# Mutating an antibody against the putative monooxygenase YcnE

The target, YcnE from Alphaproteobacteria: MLIVTGTVEVSVEGVEKAAKAAQEMVAETVKEPGCLIYEFSQILGHANRFRVYEEWQDQAALEAHFSAPHMAAFQAVLGEVGVTSSDIYRVAGGEKQPLR

The starting antibody Fv: VH: QVQLVQSGAEVKKPGSSVKVSCKASGYTFSDSAIHWVRQAPGQGLEWMGIIYVNVGVAYYNQRFKGRVTITADESTSTAYMELSSLRSEDTAVYYCARHLLGRYYIDYWGQGTLVTVSS VL: DIVMTQTPLSLSVTPGQPASISCRSSQSLLIFWIDGPLHWYLQKPGQSPQLLIYKVSNRASGVPDRFSGSGSGTDFTLKISRVEAEDVGVYYCMQNARSPHTFGQGTKLEIK

Modelled complex:
């Protein structure tokens, strides 16, 4: 199981368009084989900053995701609105355990 | 030793279909993605699509507008590309090529299959 | 689609002289989840393409050290420090940052 998470900032003017594109991206990505979780969240107090949280079954599922047409469409919208920063990680080699 | 061996040359009439095979050996087929790339005579390389063998997911260049179907059979370690509604401009050499998962780049190519479309 | 533009489209080089091929993408190829999504292939006369440079700057197995790759973002370069007769063929850059994956038009290298 792989976790992919981090933050993306867009231009203030691009927030509404980016949020809509992110919703469309989520709608398609959750249909992909091996997608366990795929979510975007706006950061409270920072409307132009989004957190992505993804869980993938394995490397094969994650790698196929990179080639999806909806990924290319999403990247095109992000290019148009302008990404002002991004910081995204992948976490491998662990298991989720209940906090308690 | 890695090998990708493709089926032989074909001559087709416009409007028909062609299915090219690509048999892999010398590695674990399911640990790879298979690309299909074509080259018209005297022209450059054109990416047609990819299949991720393990998950069975294929993605296509929309230029072909649903005329191409890429499949894989794990039991025979063979990938297939089928192109339908053939036109004369589909005359080309068709290559299969692999990339290993986690590498993200093509590292081996098949020998190519010439498909000639003529009336 | 990301358009990959190679310059020059043709090179004629005296043996022992350097050669340089430029590859420019229509959009930045900087993507966090795919490292170095720009690769170089050589197609020798009558042969299938073969991997030359992967992930911008890494030589494939068996590729002599006179080949080097560099670049980032939109601008990438393949250099041959001393061209030899076996280097004849067509050089292609390829991006796999976005679907559809795309190749440059090719650069034909000949010996003068």
């Amino acid at each position: 199981m792989l976790i992919v998470t981090g933050t993306v900032e867009v231009s203030v003017e691009g927030v509404e368009k980016a949020a809509k594109a992110a919703q469309e991206m989520v709608a398609e990505t959750v249909k992909e084989p091996g997608c366990l979780i795929y979510e975007f969240s706006q950061i409270l107090g920072h409307a132009n900053r989004f957190r992505v949280y993804e869980e993938w079954q394995d490397q094969a599922a994650l790698e196929a995701h990179f080639s999806a047409p909806h990924m290319a469409a999403f990247q095109a919208v992000l290019g148009e609105v302008g990404v002002t920063s991004s910081d995204i990680y992948r976490v491998a080699g662990g298991e989720k355990q209940p906090l308690r | 030793q890695v090998q990708l061996v493709q089926s032989g040359a074909e001559v087709k009439k416009p409007g028909s279909s062609v299915k090219v095979s690509c048999k892999a050996s010398g590695y674990t087929f399911s640990d790879s993605a298979i690309h299909w790339v074509r080259q018209a005579p005297g022209q450059g390389l054109e990416w047609m699509g990819i299949i991720y063998v393990n998950v069975g997911v294929a993605y296509y260049n929309q230029r072909f507008k649903g005329r191409v179907t890429i499949t894989a059979d794990e039991s025979t370690s063979t990938a297939y590309m089928e192109l339908s509604s053939l036109r004369s401009e589909d005359t080309a050499v068709y290559y299969c090529a692999r990339h290993l998962l986690g590498r993200y780049y093509i590292d081996y190519w098949g020998q190519g299959t010439l498909v000639t479309v003529s009336s | 689609d990301i358009v990959m533009t190679q310059t020059p489209l043709s090179l004629s080089v005296t043996p022992g002289q350097p050669a340089s091929i430029s590859c420019r993408s229509s959009q930045s190829l900087l993507i966090f989840w795919i490292d170095g999504p720009l690769h170089w292939y050589l197609q020798k006369p009558g042969q299938s393409p073969q991997l030359l440079i992967y992930k911008v700057s890494n030589r494939a197995s068996g590729v002599p050290d006179r080949f080097s790759g560099s670049g980032s973002g939109t601008d990438f370069t393949l250099k041959i420090s001393r061209v030899e007769a076996e280097d004849v063929g067509v050089y292609y850059c390829m991006q796999n940052a976005r679907s559809p994956h795309t190749f440059g038009q090719g650069t034909k290298l000949e010996i003068k």

The heavy chain mainly meets a largely helical stretch of the target from Gln59 to Pro69. The light chain reaches target Phe66, Met71 and Gln75, plus the strand residues Ser86 and Ile88. Numbering is sequential along each chain. All structures and outcomes are computed, and none has experimental confirmation.

## 1. Heavy-chain Val55Leu

Val55 touches target Ala60 and Ala61. Does the Val55Leu variant bind more tightly than the starting design?

No, predicted binding is essentially unchanged, so valine stays. Leucine meets the same alanines, and its extra carbon apparently adds little.

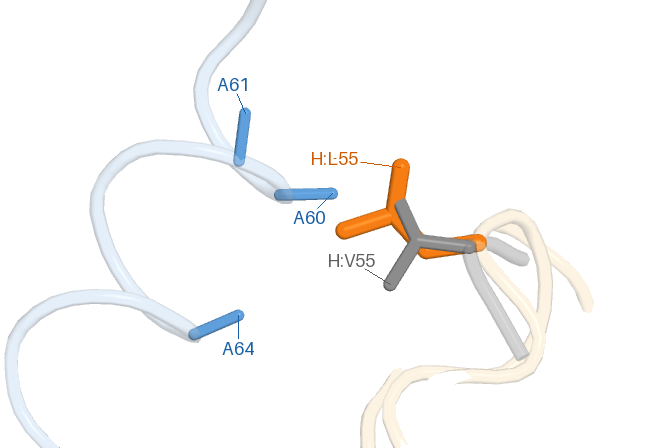
Heavy-chain Val55Leu beside target Ala60, Ala61 and Ala64, with the old side chain gray, the new orange and the target blue. Only one of the repeated predictions is pictured each time, with dashes for its possible hydrogen bonds; some don't hold up in repeat predictions, and the text doesn't count them.

## 2. Heavy-chain Tyr59Pro

Tyr59 lies against target Ala64, Ser67, Ala68 and Pro69. Could Tyr59Pro boost affinity?

No, predicted binding falls sharply. The variant cannot be placed reliably on the target. Proline removes a broad aromatic surface and may also distort the backbone.

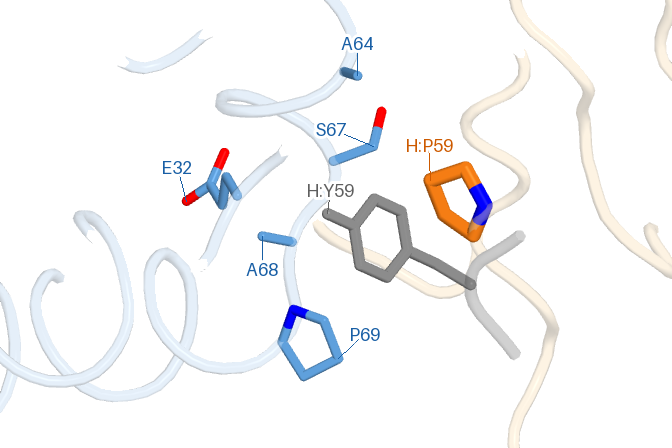
Heavy-chain Tyr59Pro with target Ala64, Ser67, Ala68 and Pro69.

## 3. Light-chain Phe32Ile

Phe32 contacts target Ser86 and Ile88. Does binding get worse or better with Phe32Ile?

Neither, by prediction, so phenylalanine stays. Isoleucine keeps both contacts and adds target Val8 and Val83, suggesting that a branched hydrophobic group can stand in for the ring.

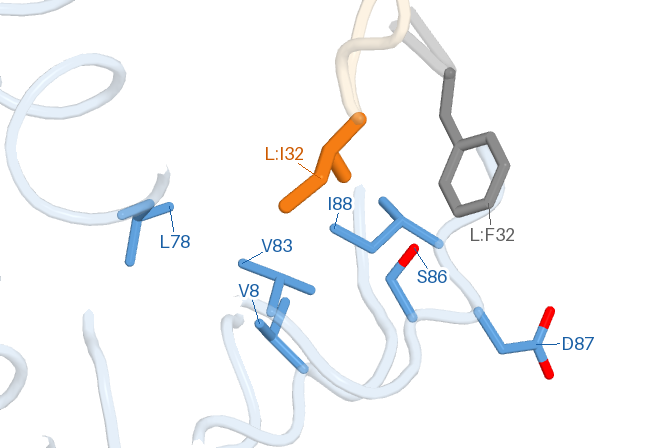
Light-chain Phe32Ile among target Val8, Val83, Ser86 and Ile88.

## 4. Heavy-chain Asn54Ser/Val55Leu

Both original residues touch target Ala60, and Val55 also meets Ala61. Is Asn54Ser/Val55Leu an upgrade?

Yes, a predicted upgrade, and it becomes the running best. Serine only grazes target Ala60, while leucine rests against it. Val55Leu alone is neutral, which points to serine or the pairing, though the contacts do not explain the gain.

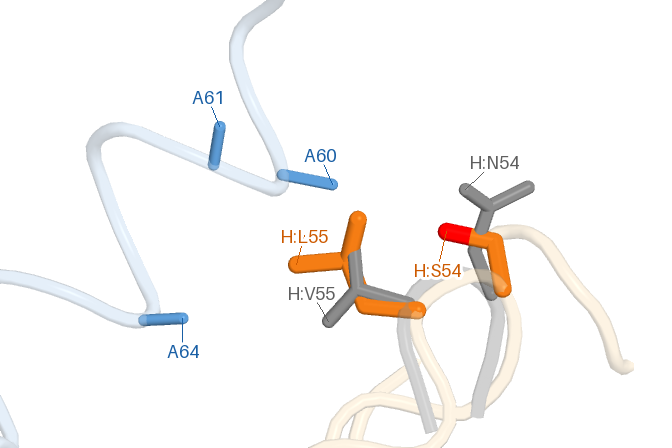
Heavy-chain Asn54Ser/Val55Leu near target Ala60, Ala61 and Ala64.

## 5. Heavy-chain His99Tyr

His99 hydrogen-bonds to target Glu63. What does His99Tyr do to complex formation?

It is predicted to leave it unaffected, and histidine stays. Tyrosine loses the bond and only brushes the glutamate, so that bond seems dispensable.

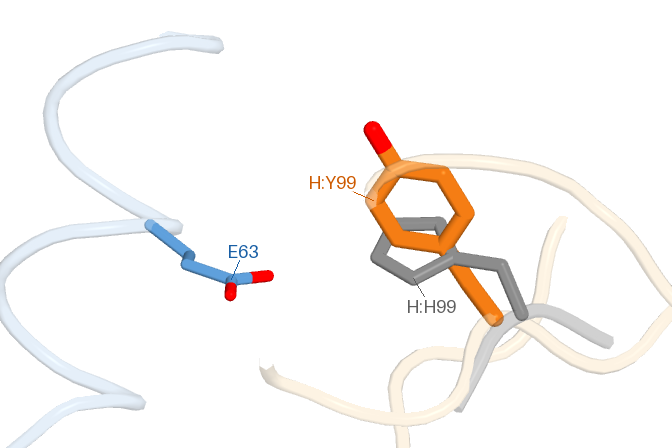
Heavy-chain His99Tyr beside target Glu63.

## 6. Light-chain Ile31Asn

Ile31 makes marginal contact with target Gln75. Does the Ile31Asn variant bind more tightly than the running best?

Yes, it is predicted to, and the mutation is carried forward. Asparagine hydrogen-bonds to Gln75, and an amide plausibly suits this polar neighbour better than a hydrocarbon. Shifts elsewhere may contribute: heavy-chain Tyr104 moves its hydrogen bond from target Gln59 to Ser67, and light-chain Phe32 reaches target Leu78.

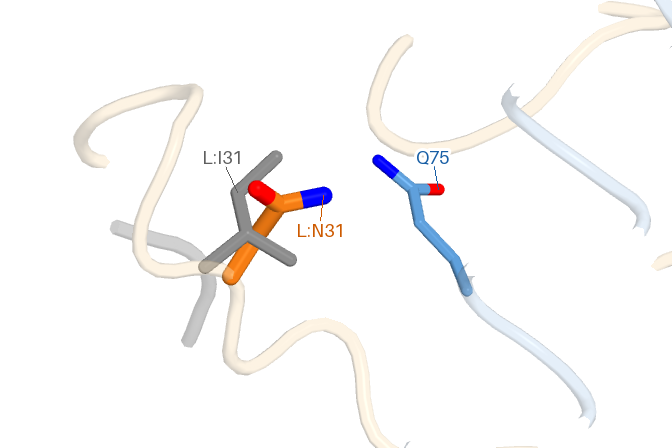
Light-chain Ile31Asn beside target Gln75.

## 7. Heavy-chain Leu101Thr

Leu101 rests on target Ala60. Could Leu101Thr boost affinity?

No, modelled binding stays level. Threonine touches target Gln59 as well as Ala60. Target Gln75 trades its hydrogen bond with light-chain Asn31 for one with the light-chain Ala97 backbone, perhaps an even exchange.

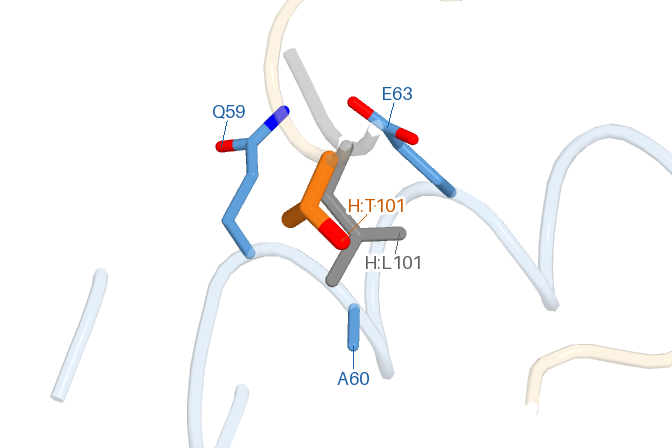
Heavy-chain Leu101Thr with target Gln59, Ala60 and Glu63.

## 8. Heavy-chain Leu101Val

The running best still has Leu101 against target Ala60. Does Leu101Val make binding worse or better?

Most likely neither, as computed, so leucine stays. Valine also reaches target Gln59, while hydrogen bonds rearrange elsewhere and light-chain Asn31 again loses its bond. Position 101 appears to tolerate smaller side chains, polar or not.

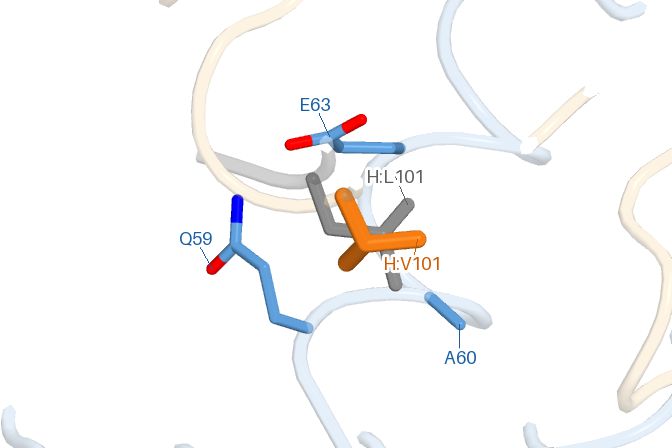
Heavy-chain Leu101Val with target Gln59, Ala60 and Glu63.

## 9. Light-chain Trp33Phe/Arg98Gly

Trp33 contacts target Phe66, Met71 and Phe74, while Arg98 lies along target Ala72 and Gln75. Is Trp33Phe/Arg98Gly an upgrade?

No, a predicted downgrade. The smaller ring exchanges target Phe74 for Gln75, and glycine makes no lasting contact. Either loss of bulk could be responsible.

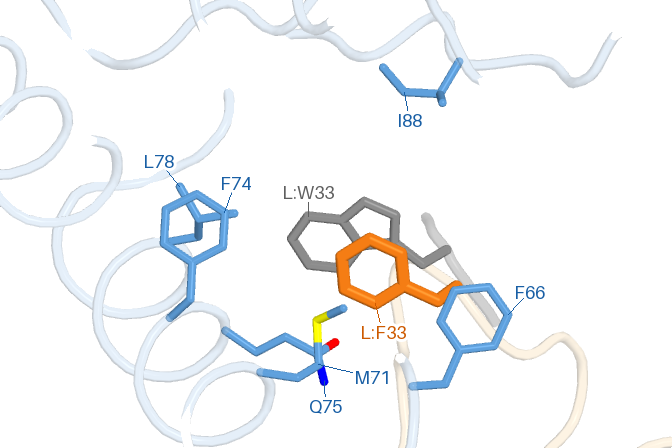
Light-chain Trp33Phe among target Phe66, Met71, Phe74 and Gln75.

## 10. Light-chain Trp33Val/Ala97Ile

Trp33 sits in that same hydrophobic cluster, and Ala97 skims target Gln75. How does Trp33Val/Ala97Ile affect complex formation?

It is predicted to be disfavoured. Valine retains only target Phe66, which isoleucine scarcely reaches. Valine is probably too short to span the cluster, although the two mutations' effects are not separated.

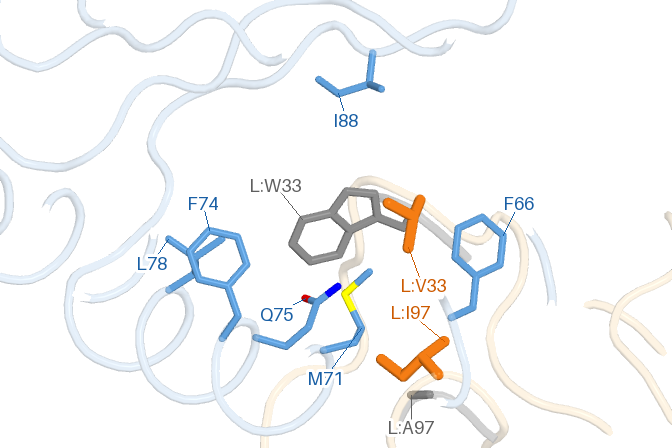
Light-chain Trp33Val/Ala97Ile with target Phe66, Met71, Phe74 and Gln75.

## 11. Heavy-chain Tyr52Val/Gly102Asp

Tyr52 touches target Ala64 and hydrogen-bonds to Ser67 and the Glu63 backbone. The backbone of heavy-chain Gly102 also bonds to Glu63. Does the Tyr52Val/Gly102Asp variant bind more tightly?

No; predicted binding is weaker. Valine meets target Ala60 and Ala64 without tyrosine's hydrogen bonds. Aspartate keeps the backbone bond and forms a salt bridge with target Arg90, but sits near the negative Glu63. Lost bonds, repulsion or both may outweigh the bridge.

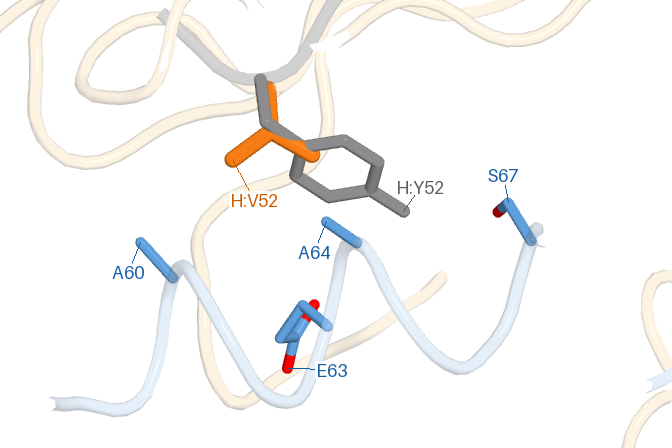
Heavy-chain Tyr52Val near target Ala60, Glu63, Ala64 and Ser67.

## 12. Light-chain Arg98Glu

Arg98 contacts target Ala72 and Gln75. Could Arg98Glu boost affinity?

No, it is expected to reduce binding. Glutamate keeps only the Ala72 contact. Arginine's reach may matter, though length and charge change together here.

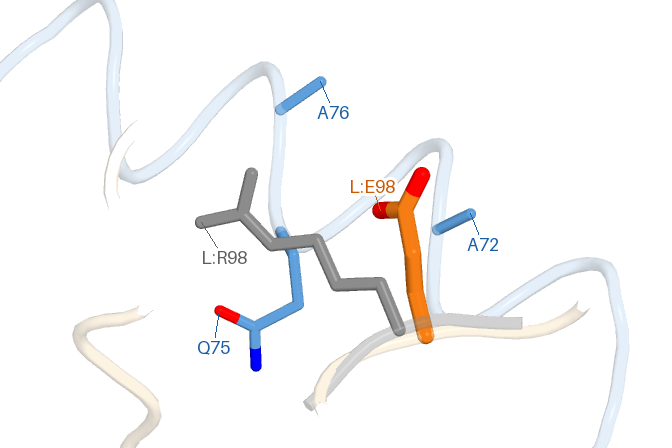
Light-chain Arg98Glu beside target Ala72, Gln75 and Ala76.

## 13. Light-chain Asn31Asp/Ser99Tyr

Asn31 hydrogen-bonds to target Gln75, and Ser99 lightly brushes target Ser67 and Ala72. Is binding worse or better with Asn31Asp/Ser99Tyr?

Far worse, by prediction. No dependable binding arrangement emerges, so contacts cannot explain the drop. The new charge or crowding by tyrosine could be to blame.

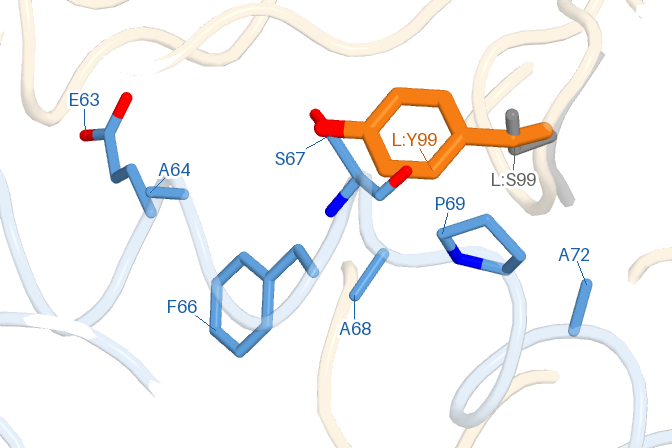
An overlay of light-chain Ser99Tyr with target Phe66, Ser67 and Ala72.

## 14. Heavy-chain Tyr59Asn/light-chain Phe32Met

Tyr59 covers target Ala64 and Ser67 through Pro69. Phe32 meets target Val8, Leu78, Val83, Ser86 and Ile88. Is Tyr59Asn/Phe32Met an upgrade?

No, a large predicted downgrade, and the antibody's placement is uncertain. Step 2 makes losing Tyr59 the likelier cause, but methionine may contribute.

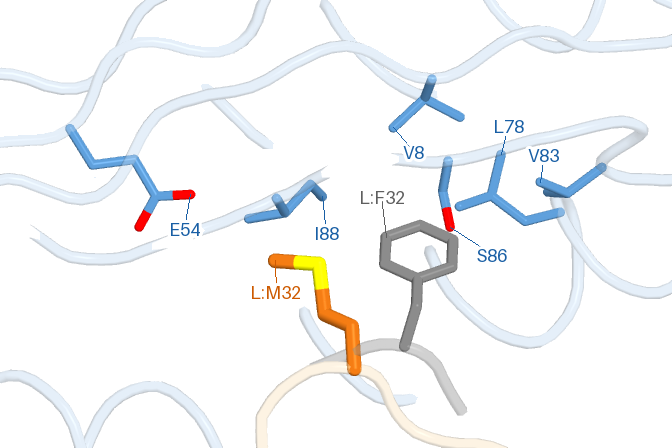
An overlay of light-chain Phe32Met with target Val8, Leu78, Val83 and Ile88.

## 15. Light-chain Trp33Met

Trp33 spans target Phe66, Met71 and Phe74. What does Trp33Met mean for complex formation?

It is predicted to be disfavoured. Methionine holds only Phe66. This single mutation suggests that hydrophobicity is not enough without tryptophan's broad, rigid rings, consistent with steps 9 and 10.

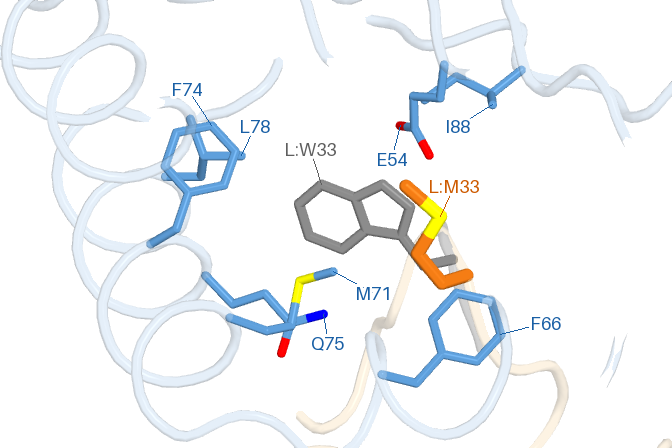
Light-chain Trp33Met among target Phe66, Met71 and Phe74.

## 16. Light-chain Phe32Pro

Phe32 covers target Val8, Leu78, Val83, Ser86 and Ile88. Does the Phe32Pro variant bind more tightly than the running best?

Yes, predicted binding is tighter, and proline is kept. It touches only Val8 and Ser86, but light-chain Trp33 now reaches target Phe40 and Val52 while leaving Met71. Proline may shape the loop or free up room, letting tryptophan settle deeper.

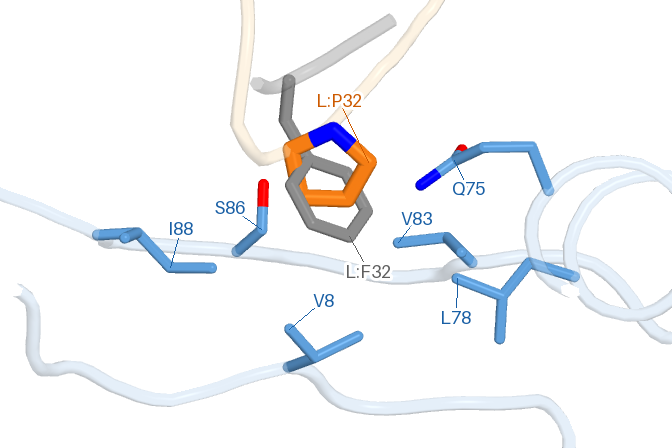
Light-chain Phe32Pro with target Val8, Leu78, Val83, Ser86 and Ile88.

## 17. Heavy-chain Leu55Phe/light-chain Ser99Met

Leu55 touches target Ala60, and Ser99 grazes target Ser67 and Ala72. Could Leu55Phe/Ser99Met boost affinity?

No, computed binding drops steeply. The antibody shifts, putting phenylalanine on target Ala73 and methionine by target Ala76, Gly79 and Glu80. Heavy-chain Tyr52 loses target Glu63 and Ala64. One or both larger side chains probably fit the original arrangement poorly.

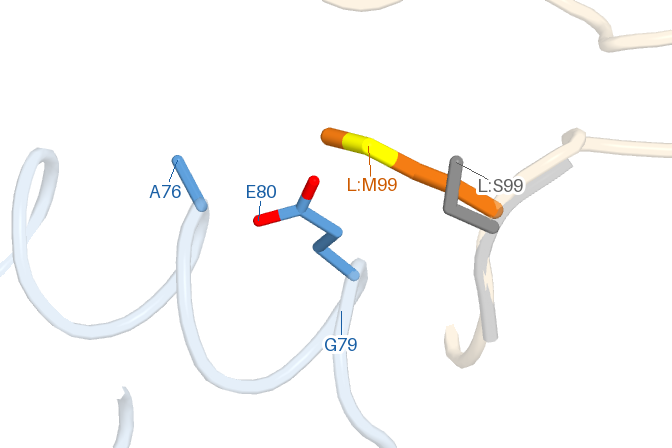
An overlay of light-chain Ser99Met with target Ala76, Gly79 and Glu80.

## What does this target want from a binder?

The overall best design comes from step 16: VH: QVQLVQSGAEVKKPGSSVKVSCKASGYTFSDSAIHWVRQAPGQGLEWMGIIYVSLGVAYYNQRFKGRVTITADESTSTAYMELSSLRSEDTAVYYCARHLLGRYYIDYWGQGTLVTVSS VL: DIVMTQTPLSLSVTPGQPASISCRSSQSLLNPWIDGPLHWYLQKPGQSPQLLIYKVSNRASGVPDRFSGSGSGTDFTLKISRVEAEDVGVYYCMQNARSPHTFGQGTKLEIK

It carries heavy-chain Asn54Ser/Val55Leu and light-chain Ile31Asn/Phe32Pro. Its interface is confidently modelled, and its predicted binding is far better than the starting design's.

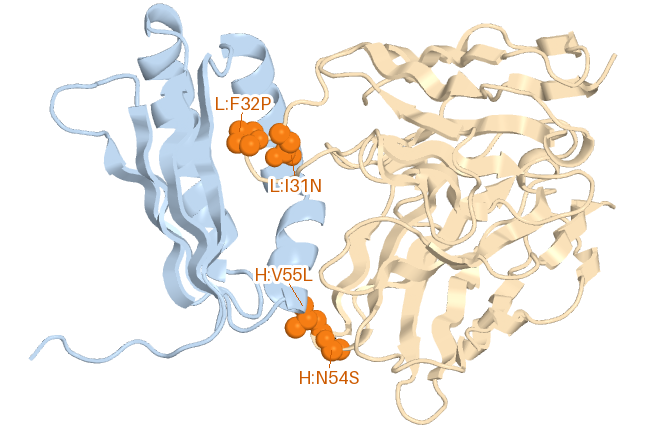
The final complex, with the target pale blue, the antibody pale orange and the mutated side chains as orange spheres.

On the light chain, the predictions favour tryptophan at 33. It ends up among target Val8, Phe40, Val52, Phe66, Phe74, Leu78 and Ile88, with a hydrogen bond to Glu54. It does best beside a compact Pro32 and a neutral, polar Asn31, with the long Arg98 lying along the target's helix.

On the heavy chain, they favour keeping aromatic Tyr59 over target Ala64 and Ser67 through Pro69, with Tyr52 and the Gly102 backbone hydrogen-bonding to target Glu63. A small Ser54 paired with aliphatic Leu55 suits the surface at target Ala60, while heavy-chain positions 99 and 101 tolerate the replacements tried.

The predictions argue against shrinking light-chain Trp33, replacing heavy-chain Tyr59 or putting glutamate at light-chain 98. On the weaker evidence of paired mutations, they also discourage an acid near target Glu63 and bulk at light-chain 99.